Let's begin with an 80-residue minibinder that lays two helices against its target, an anti-sigma factor antagonist from Streptomyces.

Here is the target: MYDMIRVESHATGPDSCRVTVAGDLDVCTAPTVRDALRDAVSRHERVEVDCAGLSFCDCSGLSALLAAARAAQAAGAELRLCAVPHVLARLLRLSHTGSAFTIEQPSVR

And here is our starting design: SKEEEAEIKRLIKKIKAYQPYAADLIKDRKKAVKAIKDGENDPDDEKERKRGHLSLIIRGYLQATFLIPKIILRIIKILN

Computed backbone of the complex, before any changes:
């Protein structure tokens, strides 16, 4: 058991899914998350990324999320970040990259 | 133990990944600084975007240079 990241995808509608990301998002796990999100945005018009379980996120992890956001734009899909924990919110603020995402509070419909 | 050996292997993999990542950020910093200088007449929102990109590069480099010694210390702690 050497994967410190869990990525789970669940369809939430005919054109939407929710991708849960939990664990450490770092240089070693960033490709896994990037690829999972690229796949989700290629298959769904709306992708919600549930970030509540993120324990750690560094700039390599944020770069993977930014790459997924660019892939969403290219595919005409929407990528939303939900339940953004302090560790990621701080990076978004300090790097001035929050505008690349739609960010919403948990459980708001 | 087998758990300890697996953790050391995982930590070494992290070091091997952070080293080239940090090296690439040095190159990216040069490009980002040039893009800011070349865009002196850009709209304010584009200037802010370029400064945010540079900020991410600098922070990423500092994080990588800080994390590598921490990972090494974790390995040493397991070996003791």
């Amino acid at each position: 058991m050497y994967d410190m990241i869990r990525v789970e995808s669940h369809a939430t509608g005919p054109d939407s899914c929710r991708v849960t990301v939990a664990g450490d998002l770092d240089v070693c796990t960033a490709p896994t998350v990037r690829d999972a999100l690229r796949d989700a945005v290629s298959r769904h018009e709306r992708v919600e990324v549930d970030c509540a379980g993120l324990s750690f996120c560094d700039c390599s992890g944020l770069s993977a999320l930014l790459a997924a956001a660019r892939a969403a734009q290219a595919a005409g899909a929407e990528l939303r970040l939900c339940a953004v924990p302090h560790v990621l919110a701080r990076l978004l603020r300090l790097s001035h990259t929050g505008s690349a995402f739609t960010i919403e509070q948990p459980s708001v419909r | 133990s087998k758990e300890e050996e697996a953790e050391i292997k995982r930590l070494i993999k992290k070091i091997k990944a952070y080293q080239p990542y940090a090296a690439d950020l040095i190159k990216d910093r040069k490009k980002a600084v040039k893009a800011i200088k070349d865009g002196e007449n850009d709209p304010d929102d584009e200037k802010e975007r370029k400064r945010g990109h540079l900020s991410l590069i600098i922070r990423g480099y500092l994080q990588a240079t800080f994390l590598i010694p921490k990972i090494i210390l974790r390995i040493i702690k397991i070996l003791n």

Every structure and every rise or fall in binding that follows is a computed prediction, unconfirmed by measurement.

The binder's first helix mostly meets target loops. Its K14 forms a salt bridge with target D26, while A17, Y18 and Y21 gather around target V27. Both tyrosines also make hydrogen bonds, Y18 to target D58 and Y21 to the backbone of target S60.

The second helix faces a more helical surface. Binder L56 rests against target C59, L62 and S95, and binder R59 lies along target C59 and L94, near target R90. Further on, binder Q63 hydrogen-bonds to the backbone of target C59, and binder L67 meets target F56. This design is our current lead.

## Design 1: S55N

We start with S55N in the second helix, and computed binding stays about the same. The serine hydrogen-bonds to the backbone of target L94, whereas the asparagine finds no lasting partner. That bond apparently contributes little. We keep the starting design.

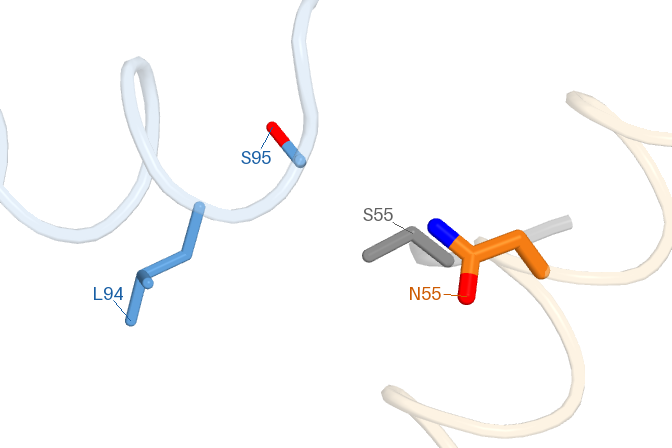
Binder replacement S55N beside target L94 and S95, with the old side chain gray, the new one orange and target residues blue. Each close-up shows one of several predicted models, with close polar atoms joined by dashes; a bond that most other predictions lack is treated as absent in the text.

## Design 2: R10L and R59L

Now take R10L and R59L together: computed binding goes up sharply. In the first helix, L10 reaches target Y2, where the arginine had no stable contact. In the second, L59 keeps the packing against target C59 and L94 while removing a positive charge near target R90. Less repulsion and added hydrophobic contact are both plausible causes, and we can't divide the credit. Both leucines carry forward.

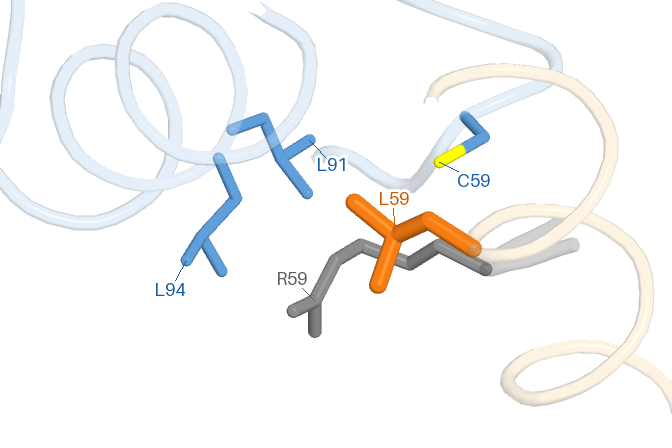
Binder R59L with target C59, L91 and L94.

## Design 3: G60A

With G60A, the modelled interface improves. Glycine only grazes target C59; alanine's methyl group settles against it, probably filling a small gap, and may also steady the second helix. Nearby, binder L59 gains target S95, while binder L56 loosens from target C59, L62 and S95. This becomes the current lead.

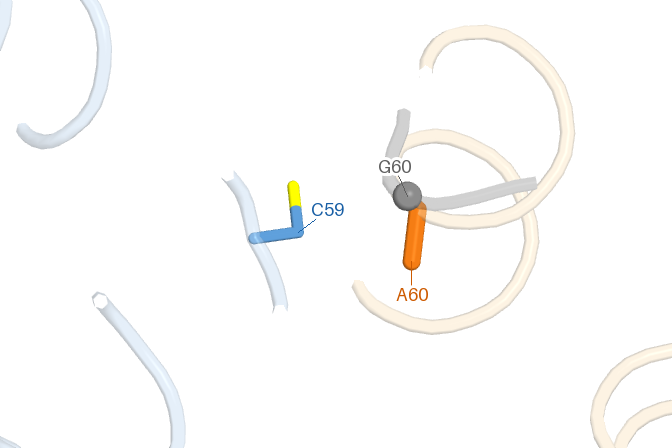
Binder G60A opposite target C59.

## Design 4: L67K

The replacement L67K sends computed binding far down. Leucine lies against target F56 and D58, and with lysine the binder has no reliable placement. A charged group is presumably a poor substitute beside that aromatic ring, so leucine stays.

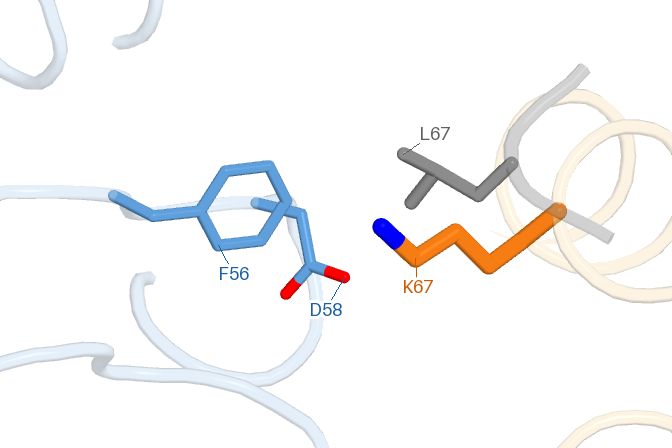
Binder L67K near target F56 and D58.

## Design 5: K13G and Y21R

Pair K13G with Y21R in the first helix, and the modelled interface deteriorates badly. K13 only brushes target C28, but Y21 covers target V27 and S60 and makes a backbone hydrogen bond. No dependable arrangement emerges afterward. Losing the ring could be responsible, as could glycine loosening the helix. We keep neither.

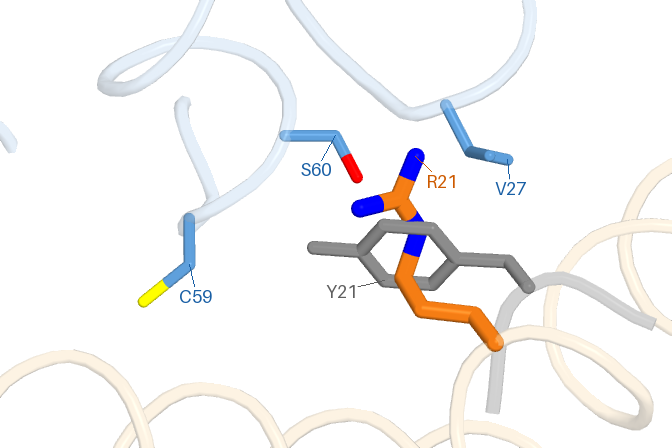
Binder Y21R with target V27, C59 and S60.

## Design 6: L56F and I71Y

Next come L56F and I71Y, and computed binding goes up. Where leucine skims target C59, L62, L66 and S95, phenylalanine packs against them and reaches target T97. Binder position 71 goes from no steady contact to a glancing one with the target's F56.

Elsewhere, binder L10 shifts from target D3 to M4, and binder Y18 gains a hydrogen bond to the backbone of target V27. The larger ring filling a mostly nonpolar patch seems the likeliest explanation, though it isn't tested alone. Both replacements enter the current lead.

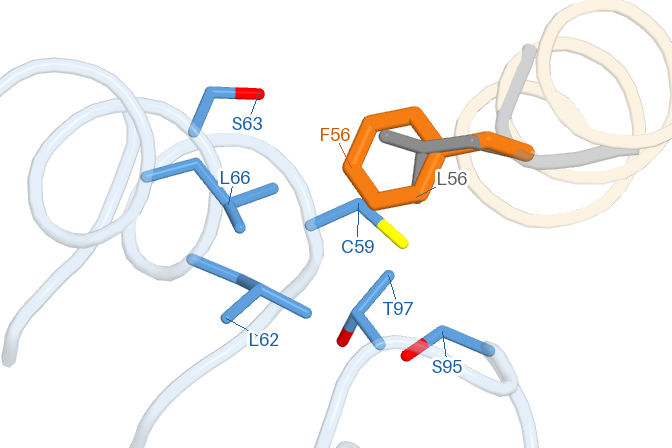
Binder L56F among target C59, L62, L66, S95 and T97.

## Design 7: A17I and A60E

Under A17I and A60E, the modelled interface deteriorates severely. Beforehand, binder A17 lightly touches target V27 and C28, and binder A60 sits against target C59. Afterward, we have no trustworthy structure to inspect. Glutamate may bring too much bulk and charge to a close contact, but isoleucine could contribute too. Both alanines stay.

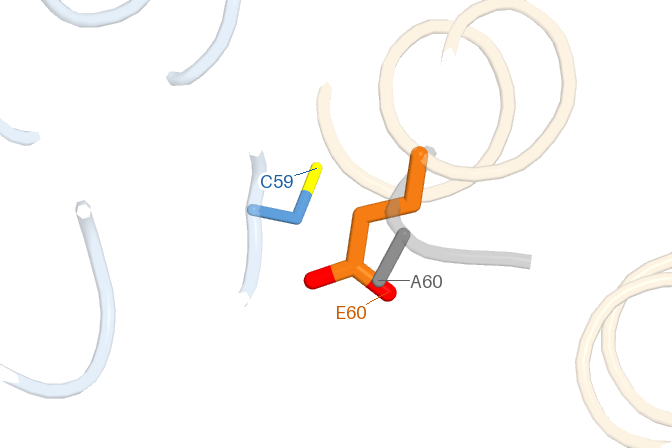
Binder A60E beside target C59.

## Design 8: K13W and A60W

What about two tryptophans, K13W and A60W? Computed binding goes down steeply. In the current lead, K13 leans on target C28 and A60 on target C59; with the replacements, the binder's position becomes uncertain. Crowding at binder position 60 is a reasonable suspicion, which this pair can't establish. The current lead stands.

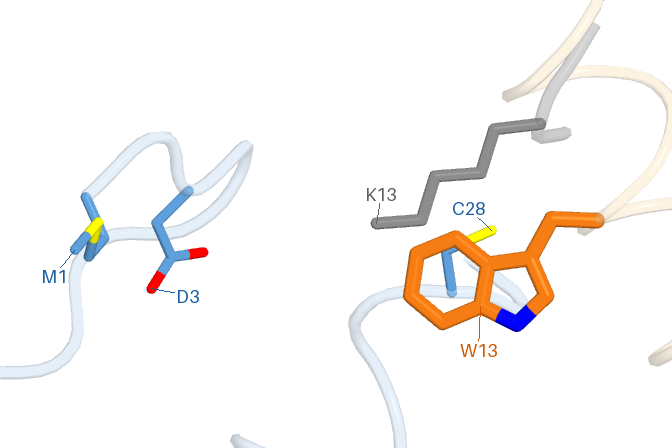
Binder K13W with target M1, D3 and C28.

## Design 9: Y21H and Q63V

Combining Y21H with Q63V makes the modelled interface deteriorate greatly. Histidine keeps contact with target V27 and hydrogen-bonds to target S60, but loses tyrosine's packing and backbone bond at that serine. Valine gives up glutamine's packing and backbone bond at target C59, and scarcely reaches target D58. Binder F56 also loses target T97. Both shorter side chains may lack the necessary reach, and neither is kept.

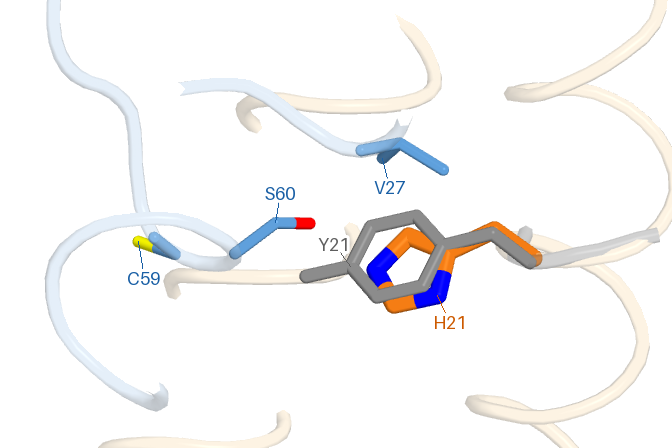
Binder Y21H near target V27, C59 and S60.

## Design 10: A17I

Here is A17I alone, and computed binding goes down. Isoleucine packs against target V27 and C28, which alanine hardly touches, so the contacts don't explain the loss. It is milder than with A17I and A60E together, suggesting that glutamate adds harm of its own. We retain alanine.

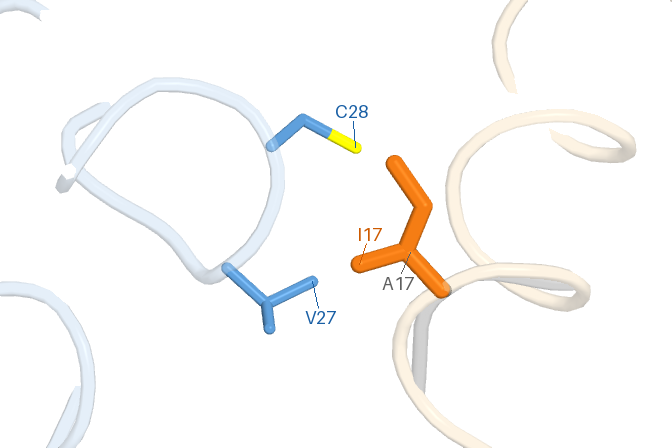
Binder A17I facing target V27 and C28.

## Design 11: E4K and Y21F

With E4K and Y21F, computed binding falls a long way. Binder position 4 has no persistent target contact in either form. Phenylalanine preserves the packing against target V27 and S60, but lacks the hydroxyl that bonds to the serine's backbone. That points to the hydrogen bond, although the charge reversal could act indirectly. We leave both behind.

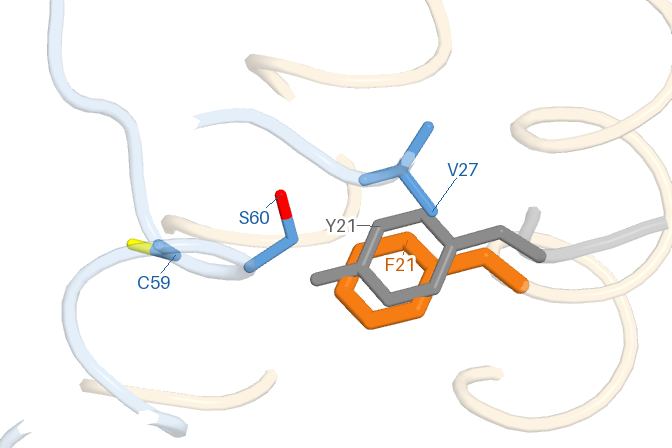
Binder Y21F beside target V27, C59 and S60.

## Design 12: L59D

The modelled interface deteriorates sharply with L59D. Leucine spans target C59, L94 and S95, while aspartate manages only a faint touch on that cysteine. Binder F56 loses target L66 and T97 as well. Even with target R90 in the neighborhood, this site appears to prefer nonpolar packing to a negative charge. Leucine remains.

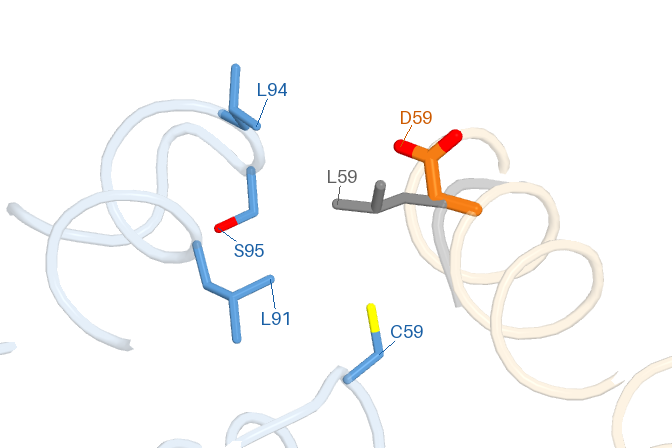
Binder L59D with target C59, L91, L94 and S95.

## Design 13: L10V

L10V leaves computed binding essentially level. Leucine and valine both rest against target M4, so a smaller hydrophobic side chain seems sufficient here. The current lead keeps its leucine.

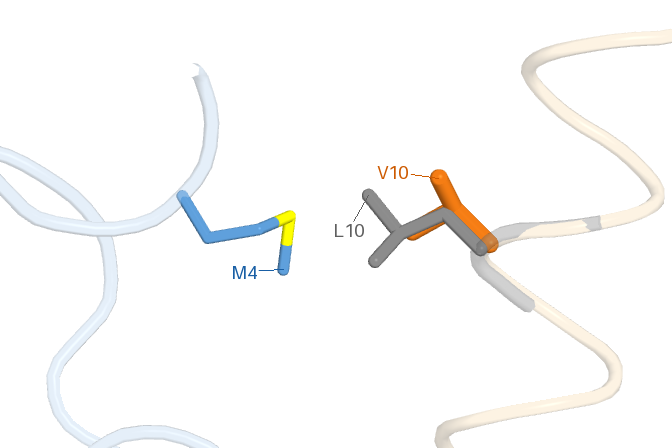
Binder L10V next to target M4.

## Design 14: A60I

Try A60I, and computed binding goes down heavily. Alanine fits against target C59, whereas isoleucine yields no convincing bound arrangement. Because this replacement is uncharged and comes alone, it suggests that extra bulk or branching is enough to spoil the fit. Alanine stays.

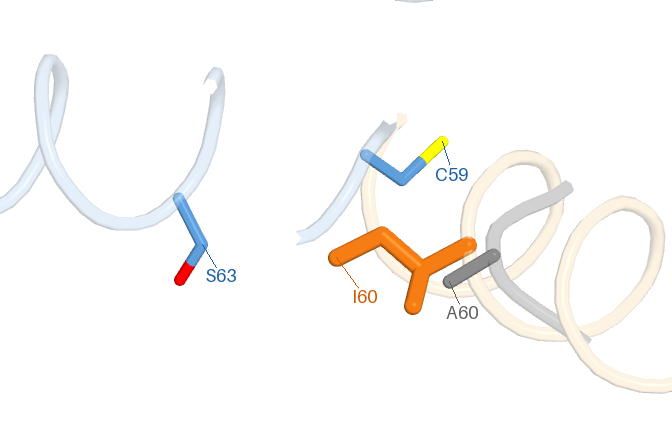
Binder A60I near target C59 and S63.

## Design 15: A17G and R29Y

After A17G and R29Y, the modelled interface is about as good as before. Glycine retains alanine's light touch on target V27 and drops the one on target C28. Binder position 29 has no regular partner either way. Neither side chain seems to carry much of the interface, and the current lead is unchanged.

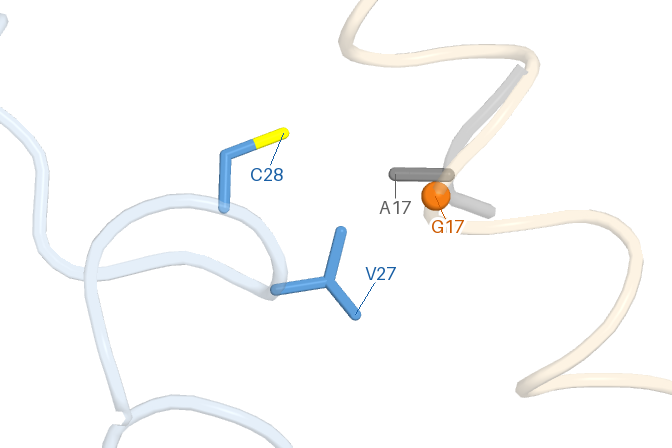
Binder A17G with target V27 and C28.

## Design 16: Y21E and G52N

Y21E and G52N together take computed binding far down. Glutamate hydrogen-bonds to target S60, but tyrosine's backbone bond and its packing against target V27 and S60 are gone. Asparagine just reaches target H96, where glycine had no steady contact, and binder F56 loses target T97. A polar contact probably can't stand in for the whole tyrosine. Neither replacement carries forward.

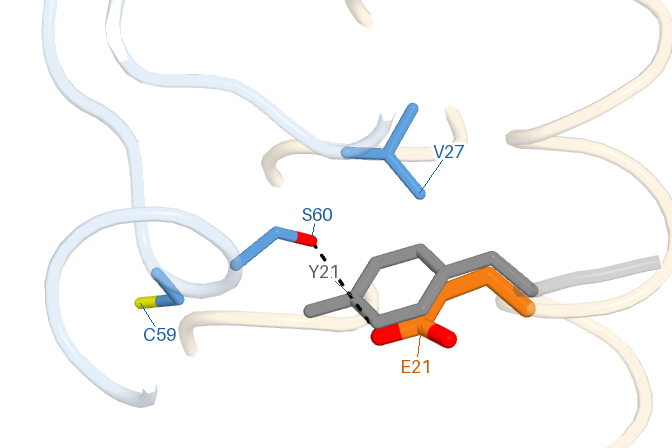
Binder Y21E alongside target V27, C59 and S60.

## Design 17: L59I and A60K

With the neighboring replacements L59I and A60K, the modelled interface deteriorates greatly. Isoleucine loses leucine's contacts with target L94 and S95 and only grazes target C59. Lysine keeps alanine's contact with that cysteine and adds a hydrogen bond to target S63. Lost packing, added bulk or both may outweigh the new bond, and the current lead holds.

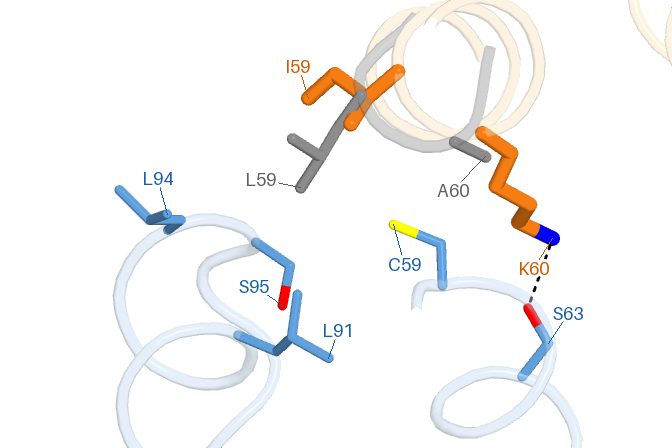
Binder L59I and A60K with target C59, S63, L91, L94 and S95.

## What the predictions favor

The best design in this series is design 6, carrying R10L, L56F, R59L, G60A and I71Y, with computed binding far above the start.

Here is its sequence: SKEEEAEIKLLIKKIKAYQPYAADLIKDRKKAVKAIKDGENDPDDEKERKRGHLSFIILAYLQATFLIPKYILRIIKILN

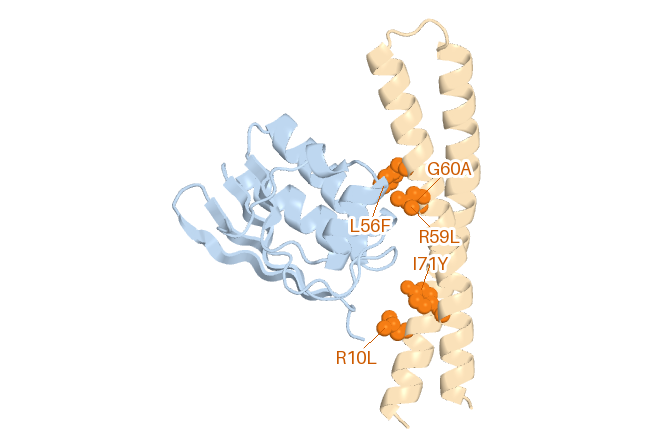
The whole final complex, with the target pale blue, the binder pale orange and side chains that differ from the start as orange spheres.

So what does this target want? On the binder's second helix, the predictions favor closely fitted nonpolar side chains: phenylalanine at 56 against target L62 and L66, leucine at 59 against target L94, alanine at 60 against target C59, and leucine at 67 against target F56. Glutamine at binder position 63 adds a hydrogen bond to the target's backbone.

On the first helix, they favor tyrosine at 21, offering both a ring for target V27 and a hydroxyl for the backbone of target S60, although every alternative comes paired with another replacement. Binder Y18 bonds to target V27 and D58, and binder K14 forms salt bridges with target D24 and D26; neither is varied here. Binder position 10 accepts leucine or valine.

The predictions argue against charge at binder positions 59 and 67, anything larger than alanine at 60, isoleucine at 17, and giving up the backbone hydrogen bonds made from 21 and 63.